# Recognizing a Strand and Neighboring Helix Ends on a MoaD Family Protein

An exposed strand offers backbone hydrogen bonds that demand precise alignment, while the ends of helices present an uneven mixture of carbonyl groups, charges and nonpolar side chains. A site on the MoaD family protein from Vulcanisaeta combined both surfaces, and a nanobody had to accommodate them together.

Target sequence: MRIKVKFFGDLYELVGAFRIELETPNGLSIRDLIDLISHTFNPKFAEAVLDGDGRLRGEYVVLVNGKAIEWLNGLATKLNDNDEVVFLPPAEGG

Starting nanobody: QVQLVESGGGLVQPGGSLRLSCAASGITSDDYLAGWYRQAPGKQRELVARSLSDGRIVYADSVKGRFTISRDNDKSTVYLQMNSLKPEDTAVYYCNIIENTDGTWYVRGSWGQGTQVTVSS

A model of the two together, with the target as the first chain:
Amino acid sequence: MRIKVKFFGDLYELVGAFRIELETPNGLSIRDLIDLISHTFNPKFAEAVLDGDGRLRGEYVVLVNGKAIEWLNGLATKLNDNDEVVFLPPAEGG
Amino acid sequence: QVQLVESGGGLVQPGGSLRLSCAASGITSDDYLAGWYRQAPGKQRELVARSLSDGRIVYADSVKGRFTISRDNDKSTVYLQMNSLKPEDTAVYYCNIIENTDGTWYVRGSWGQGTQVTVSS
């Protein structure tokens, strides 16, 4: 299946491009997508977005078709063909 | 399908130089970016150098100032110039390519076989 992914801020620098389309296995979860991006581009991607327990760092937001994954199945959220995933880093300041 | 063929590896002494090549046959546009990676035995593949879509190049701290990424004038071949080589640079080196179509970047091809670089006295 084909997944569109957008990267902002420090995540853009780890990947090299703002908008990427990936060809993935069917039934890929958000967790699997994070691993795929890390193996494809930069292992530091997973370190940036996941904590030591393998949970999404609280300052990051992951959207699937505009909906935050905490309103879905979290990192276990399964993706469908042509889904758009957005990785939003923490806002600056405070 | 894009096929990636890495070459230019070999055995060199510490302080030596090598130039790696990445031939990306099957690329259909001039609008592509390359990344160079390396993998030592028993270790995870790590980024060495990558061109970004805004024109910047990112290097791993361990190679900064010693390695330089570049492209051929015909834009079908990407190079990694490696100077002042150290034993810690010993690894299989790989390239990857992303290609732009209408503002979206696509990963093209699979990882190749790589080219072995061995730095030993």

All structures and changes in binding described here were computed from predicted interfaces, and none was measured. Residues are numbered sequentially along each chain, without an antibody numbering scheme.

In the starting model, the binder's CDR3 loop lay along the target strand around Arg19 to Leu22, while CDR2 reached target Gly16. Both loops touched target Phe41. Each mutant carried one replacement in the binder and was compared with the reference, the best design up to that point.

## Gly103 to Ile

Gly103, in CDR3, grazed target Arg19. Isoleucine was predicted to be severely damaging, and the mutant could not be placed reliably on the target. The loop may have needed a backbone shape that a branched residue adopts poorly.

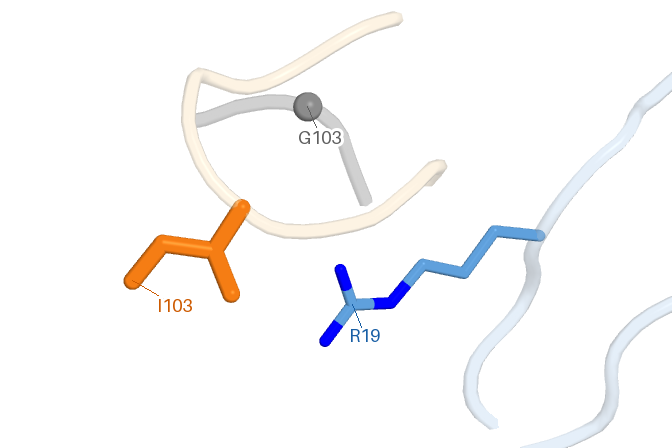
Gly103 to Ile near target Arg19, with the old residue in gray, the new one in orange and target residues in blue. The close-ups each come from a single predicted structure, whose polar contacts are dashed; some don't hold up in repeat predictions, and the text doesn't count them.

## Ser51 to Phe

Ser51, in CDR2, had no consistent contact with the target. Phenylalanine was predicted to be tolerated without benefit, so serine stayed. The ring found no lasting partner either, which probably explained the indifference, although binder Leu47 gained a backbone hydrogen bond with target His39.

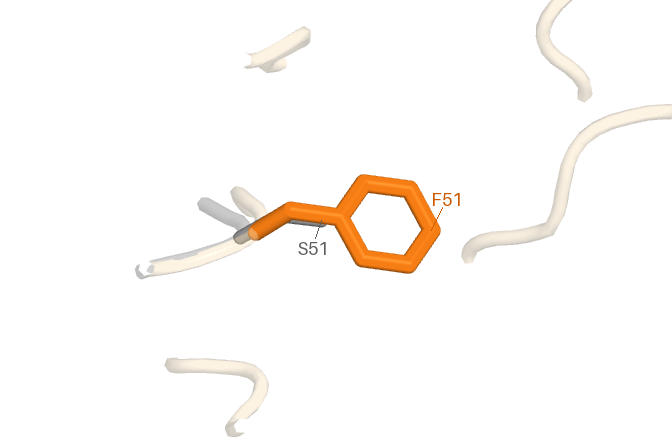
Ser51 to Phe, with the old binder superimposed on the new pose and no target residue near enough to draw.

## Tyr106 to Ile

Tyr106, in CDR3, rested against target Glu21. The isoleucine mutant was predicted to bind better and became the reference. Ile106 lay against the same glutamate, so the gain may have come from shape: side chains branched at the beta carbon favor the extended backbone used in strand pairing.

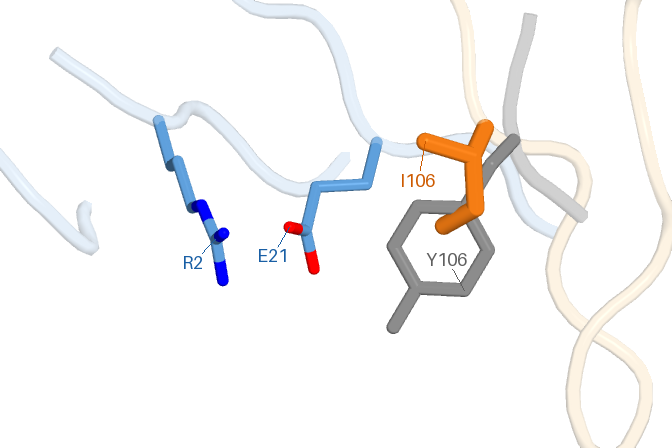
Tyr106 to Ile beside target Arg2 and Glu21.

## Ile106 to Thr

Ile106, lying against target Glu21, was next exchanged for threonine. The modelled interface deteriorated sharply. Thr106 scarcely reached the glutamate and the binder shifted, separating its Ile98 from target Phe41. New polar contacts, including a salt bridge from binder Arg56 to target Glu13, did not compensate. Since threonine is also beta-branched, the position apparently needed nonpolar bulk as well.

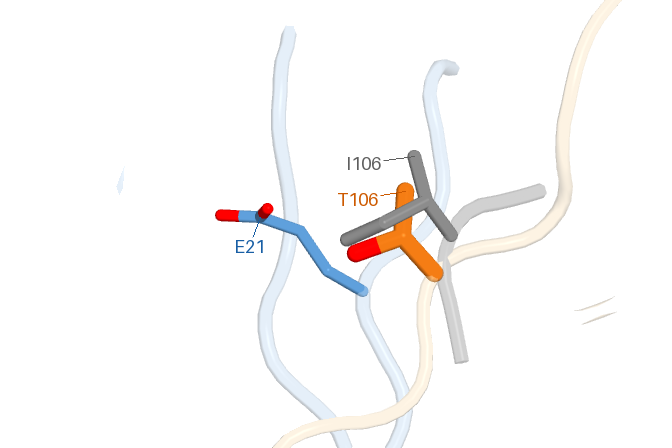
Ile106 to Thr beside target Glu21.

## Arg56 to Lys

Arg56, in CDR2, donated a hydrogen bond to the backbone of target Glu13. The lysine mutant was expected to be a much weaker binder, and its position on the target was uncertain. Charge was conserved, suggesting that arginine's reach or its broad hydrogen-bonding group mattered.

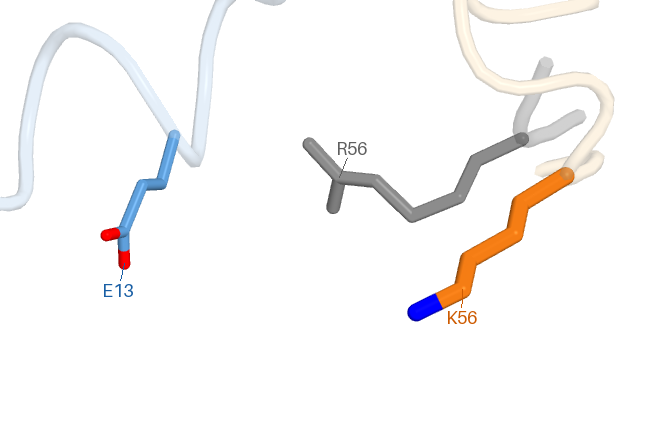
Arg56 to Lys near target Glu13.

## Gly103 to Val

Valine replaced Gly103 at its glancing contact with target Arg19. This mutant was predicted to bind far worse and gave no dependable complex. Although smaller than isoleucine, valine has the same branch next to the backbone and may have strained the loop similarly.

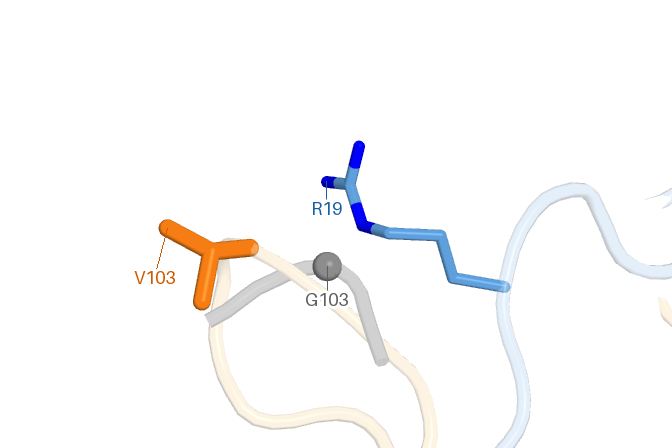
Gly103 to Val near target Arg19, with the mutant superimposed on the reference pose.

## Ser53 to Lys

Ser53, in CDR2, formed a hydrogen bond to the backbone of target Gly16. Lysine was predicted to be highly damaging, leaving the binding arrangement unresolved. A long, charged side chain probably could not fit where the loop approached the target's main chain so closely.

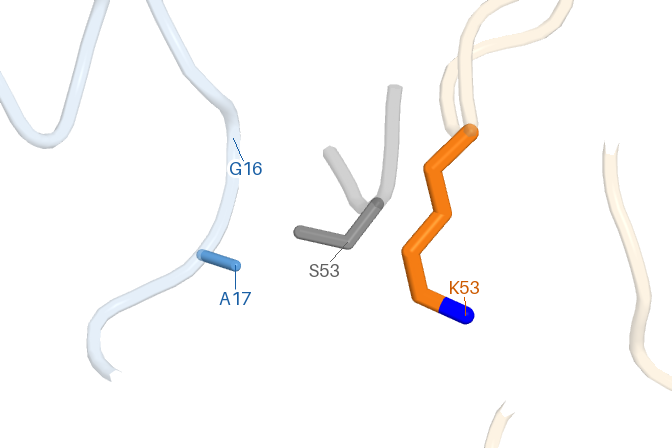
Ser53 to Lys beside target Gly16 and Ala17.

## Val58 to Ala

Val58, in CDR2, leaned on target Asn42. With alanine, predicted binding was far worse, and no convincing placement emerged. Trimming the side chain may have removed support from this edge of the interface or from the binder's own loop.

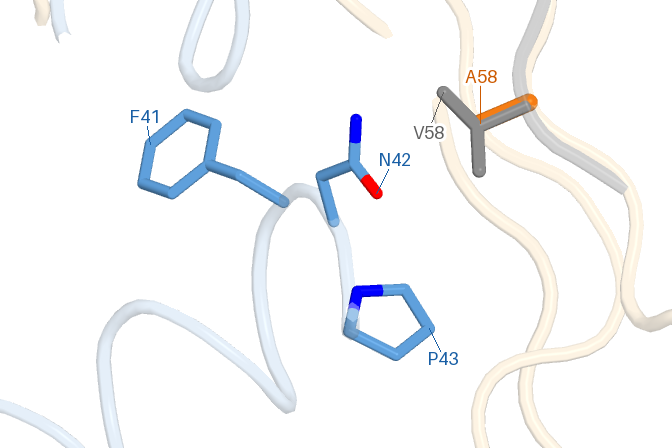
Val58 to Ala near target Phe41, Asn42 and Pro43, with the mutant overlaid on the reference pose.

## Val107 to Ile

Val107, in CDR3, made backbone hydrogen bonds with target Glu21 and Glu23, and its side chain met target Leu22 and Phe41. Isoleucine was predicted to be strongly damaging. It preserved these interactions and also reached target Ile20, so the contacts did not explain the loss. Crowding in an already filled space was one possibility.

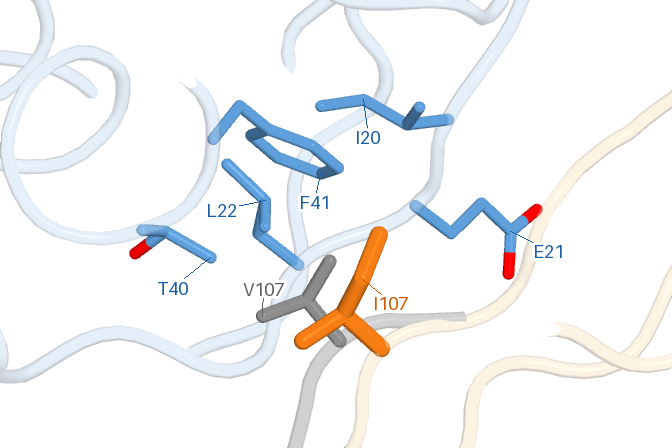
Val107 to Ile among target Ile20, Glu21, Leu22, Thr40 and Phe41.

## Arg50 to Tyr

Arg50, in CDR2, lay against target Phe41 and hydrogen-bonded to the backbone of target Thr40. The tyrosine mutant was expected to be a far weaker binder and had no well-defined docking position. A rigid ring presumably could not follow the path of arginine's flexible chain and polar tip.

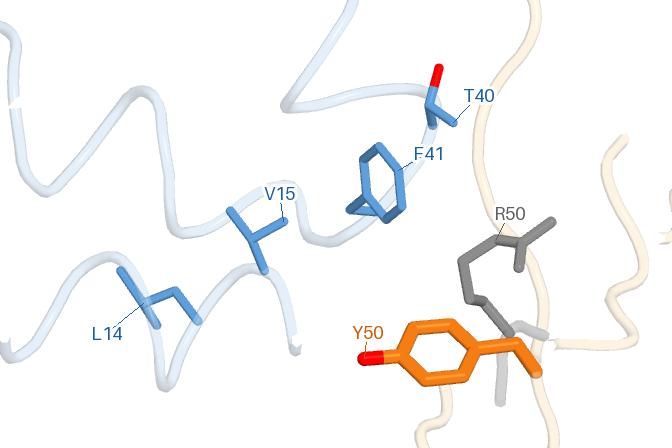
Arg50 to Tyr near target Leu14, Val15, Thr40 and Phe41.

## Arg108 to Lys

Arg108, in CDR3, made only marginal contact with target Glu23. Lysine was predicted to be tolerated, with essentially no change, and the reference kept arginine. Lys108 formed a salt bridge with that glutamate, but the cost of taking both charges out of water may have offset their attraction.

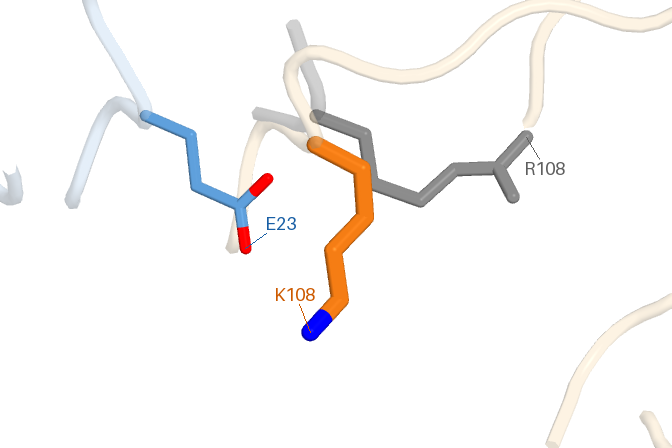
Arg108 to Lys beside target Glu23.

## Ser53 to Gly

Replacing Ser53 with glycine removed the hydroxyl that bonded to the backbone of target Gly16. The modelled interface improved, and this mutant became the reference. Gly53 bonded to the same residue through its own backbone, while binder Leu52 settled against target Val15 and Phe41. Losing the side chain seemed to let CDR2 sit closer.

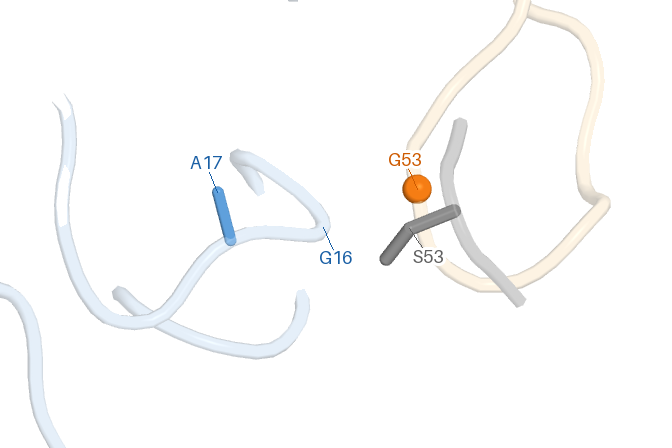
Ser53 to Gly beside target Gly16 and Ala17.

## Leu52 to Phe

Leu52 now bridged target Val15 and Phe41. Phenylalanine was predicted to bind much worse in its place. The ring touched target Val15 and Gly16 but left Phe41, and the binder lost both the Gly53 backbone bond and the contact of Val58 with target Asn42. The larger group probably pushed CDR2 out of position.

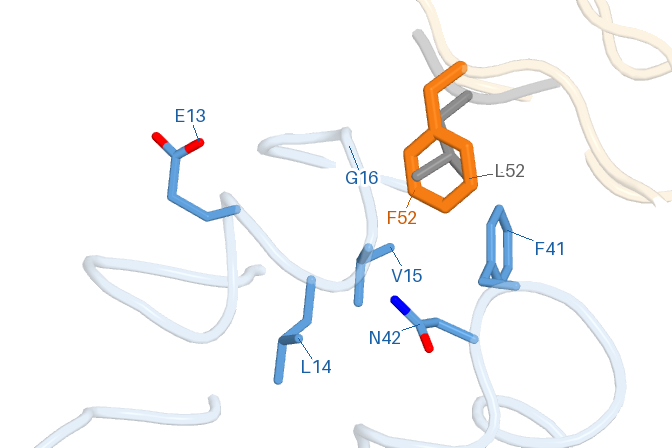
Leu52 to Phe among target residues including Val15, Gly16, Phe41 and Asn42.

## Gly103 to Asp

Aspartate introduced a negative charge where Gly103 brushed target Arg19. The replacement was predicted to be damaging, though less so than isoleucine or valine. Contact remained slight, and no salt bridge formed. Together these mutants suggested a loop that preferred glycine's freedom and particularly resisted beta-branching.

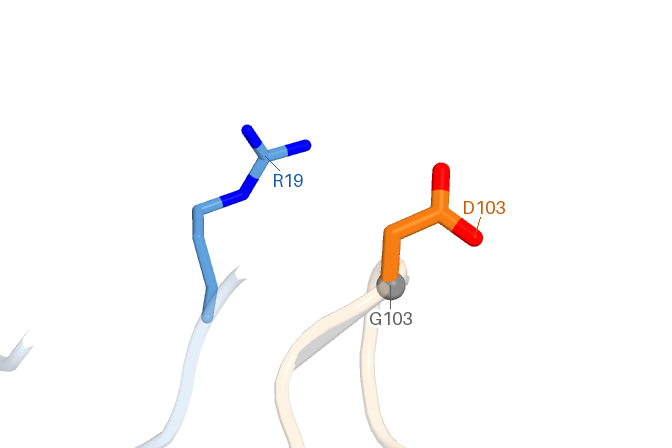
Gly103 to Asp near target Arg19.

## Asp54 to His

Asp54, in CDR2, only skimmed target Glu13 and Gly16. Histidine was predicted to be advantageous and was carried into the reference. It nestled against target Tyr12, Glu13 and Gly16 and hydrogen-bonded to the Glu13 backbone. Elsewhere, the backbone of binder Gly103 gained a bond to target Arg19, while binder Arg50 lost its bond to target Thr40. Fuller packing and removal of a negative charge near the glutamate were both plausible causes of the gain.

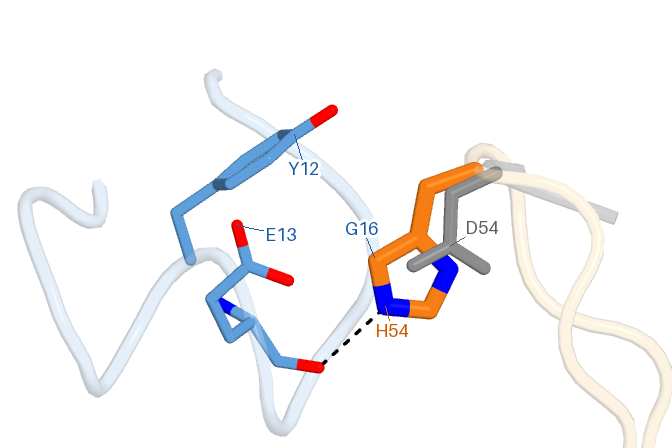
Asp54 to His beside target Tyr12, Glu13 and Gly16.

## Ile98 to Leu

Ile98, in CDR3, abutted target Phe41. The leucine mutant was expected to be a weaker binder. Leu98 still touched the ring, and binder Arg50 recovered its bond to target Thr40, so the contacts offered no clear explanation. Moving the branch point may have made the fit less exact.

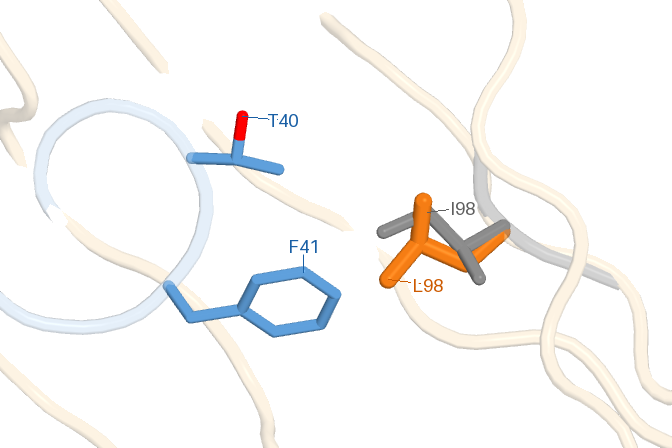
Ile98 to Leu near target Thr40 and Phe41.

## Gly53 to Ser

Gly53, bonded backbone to backbone with target Gly16, was returned to serine, now with binder His54 alongside. The modelled interface deteriorated, and glycine was retained. The serine side chain took over the hydrogen bond, and His54 lost its packing against target Glu13. This again suggested that even a small side chain held the loop away.

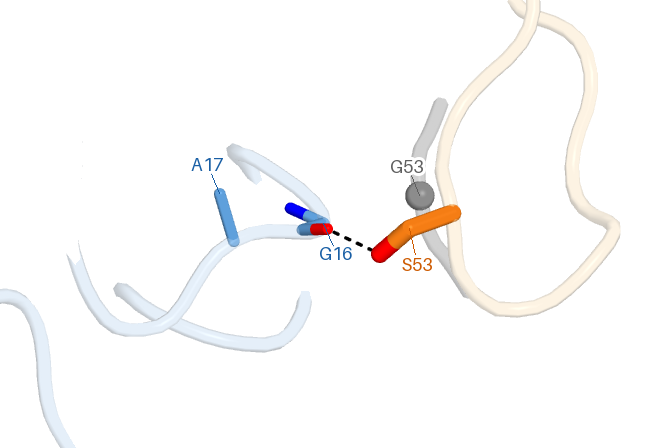
Gly53 to Ser beside target Gly16 and Ala17.

## Leu52 to Thr

Threonine replaced Leu52 between target Val15 and Phe41. The mutant was predicted to bind worse. Thr52 touched target Gly16 in place of those nonpolar partners, and the return of the bond from binder Arg50 to target Thr40 did not make up the difference. Threonine was probably too short and polar for a space in which phenylalanine had seemed too bulky.

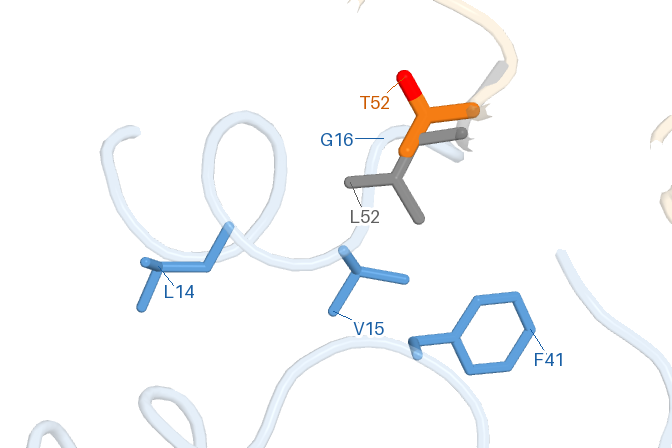
Leu52 to Thr near target Leu14, Val15, Gly16 and Phe41.

## Arg50 to Met

In this reference, Arg50 still rested on target Phe41 but lacked its bond to target Thr40. Methionine was predicted to be very damaging, and no trustworthy bound arrangement was found. As with tyrosine, nonpolar surface seemed insufficient to substitute for arginine, although the contacts did not reveal what its charged end supplied.

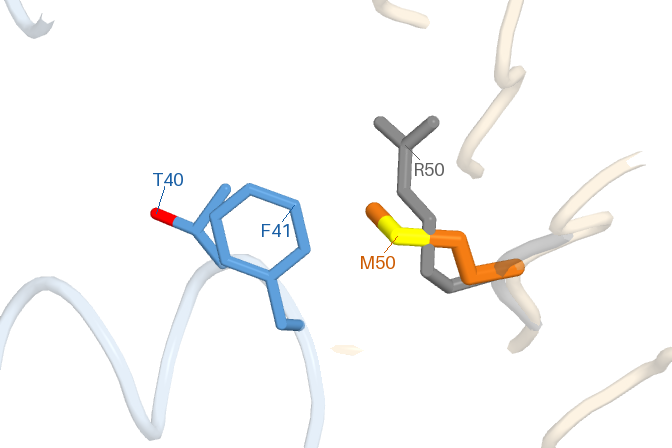
Arg50 to Met near target Thr40 and Phe41, with the mutant placed on the reference pose.

## The resulting design

The best design combined Tyr106 to Ile, Ser53 to Gly and Asp54 to His. It was predicted to bind far better than the starting nanobody, and its interface was modelled with confidence.

Final sequence: QVQLVESGGGLVQPGGSLRLSCAASGITSDDYLAGWYRQAPGKQRELVARSLGHGRIVYADSVKGRFTISRDNDKSTVYLQMNSLKPEDTAVYYCNIIENTDGTWIVRGSWGQGTQVTVSS

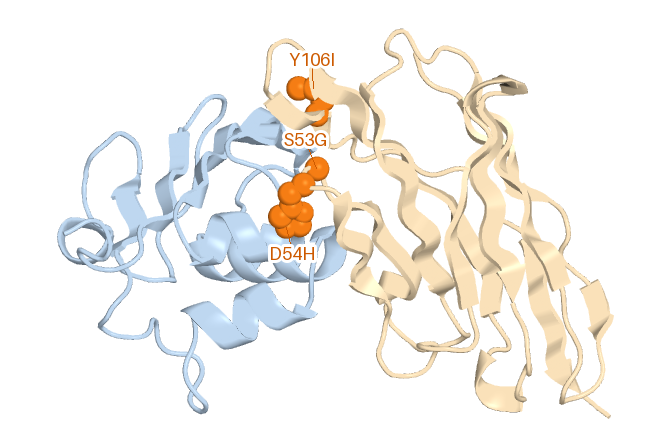
The final complex, with the target in pale blue, the binder in pale orange and side chains that differ from the start as orange spheres.

## What the site asked of a binder

Along the target strand, the predictions favored backbone pairing through binder Trp105 and Val107, spanning target Arg19, Glu21 and Glu23. Binder position 106 was best served by the branched, nonpolar isoleucine, whereas position 107 preferred valine to that larger relative. Glycine was favored at binder position 103 over every alternative tried.

Around target Phe41, the favored arrangement gathered binder Leu47, Arg50, Leu52, Ile98 and Val107, flanked by binder Tyr37 on target Thr40 and binder Val58 on target Asn42. Shape appeared to matter as much as nonpolar character, with leucine preferred at 52, isoleucine at 98, valine at 58 and arginine at 50.

Near target Tyr12 to Gly16, the predictions favored glycine at binder position 53 for a close backbone approach, histidine at 54 for packing and hydrogen bonding, and arginine at 56, which ended in a salt bridge with target Glu13. They argued against adding side chains at the binder's Gly53 and Gly103, assuming that similar residues were interchangeable, or giving up well-fitted nonpolar contacts for an extra hydrogen bond or salt bridge.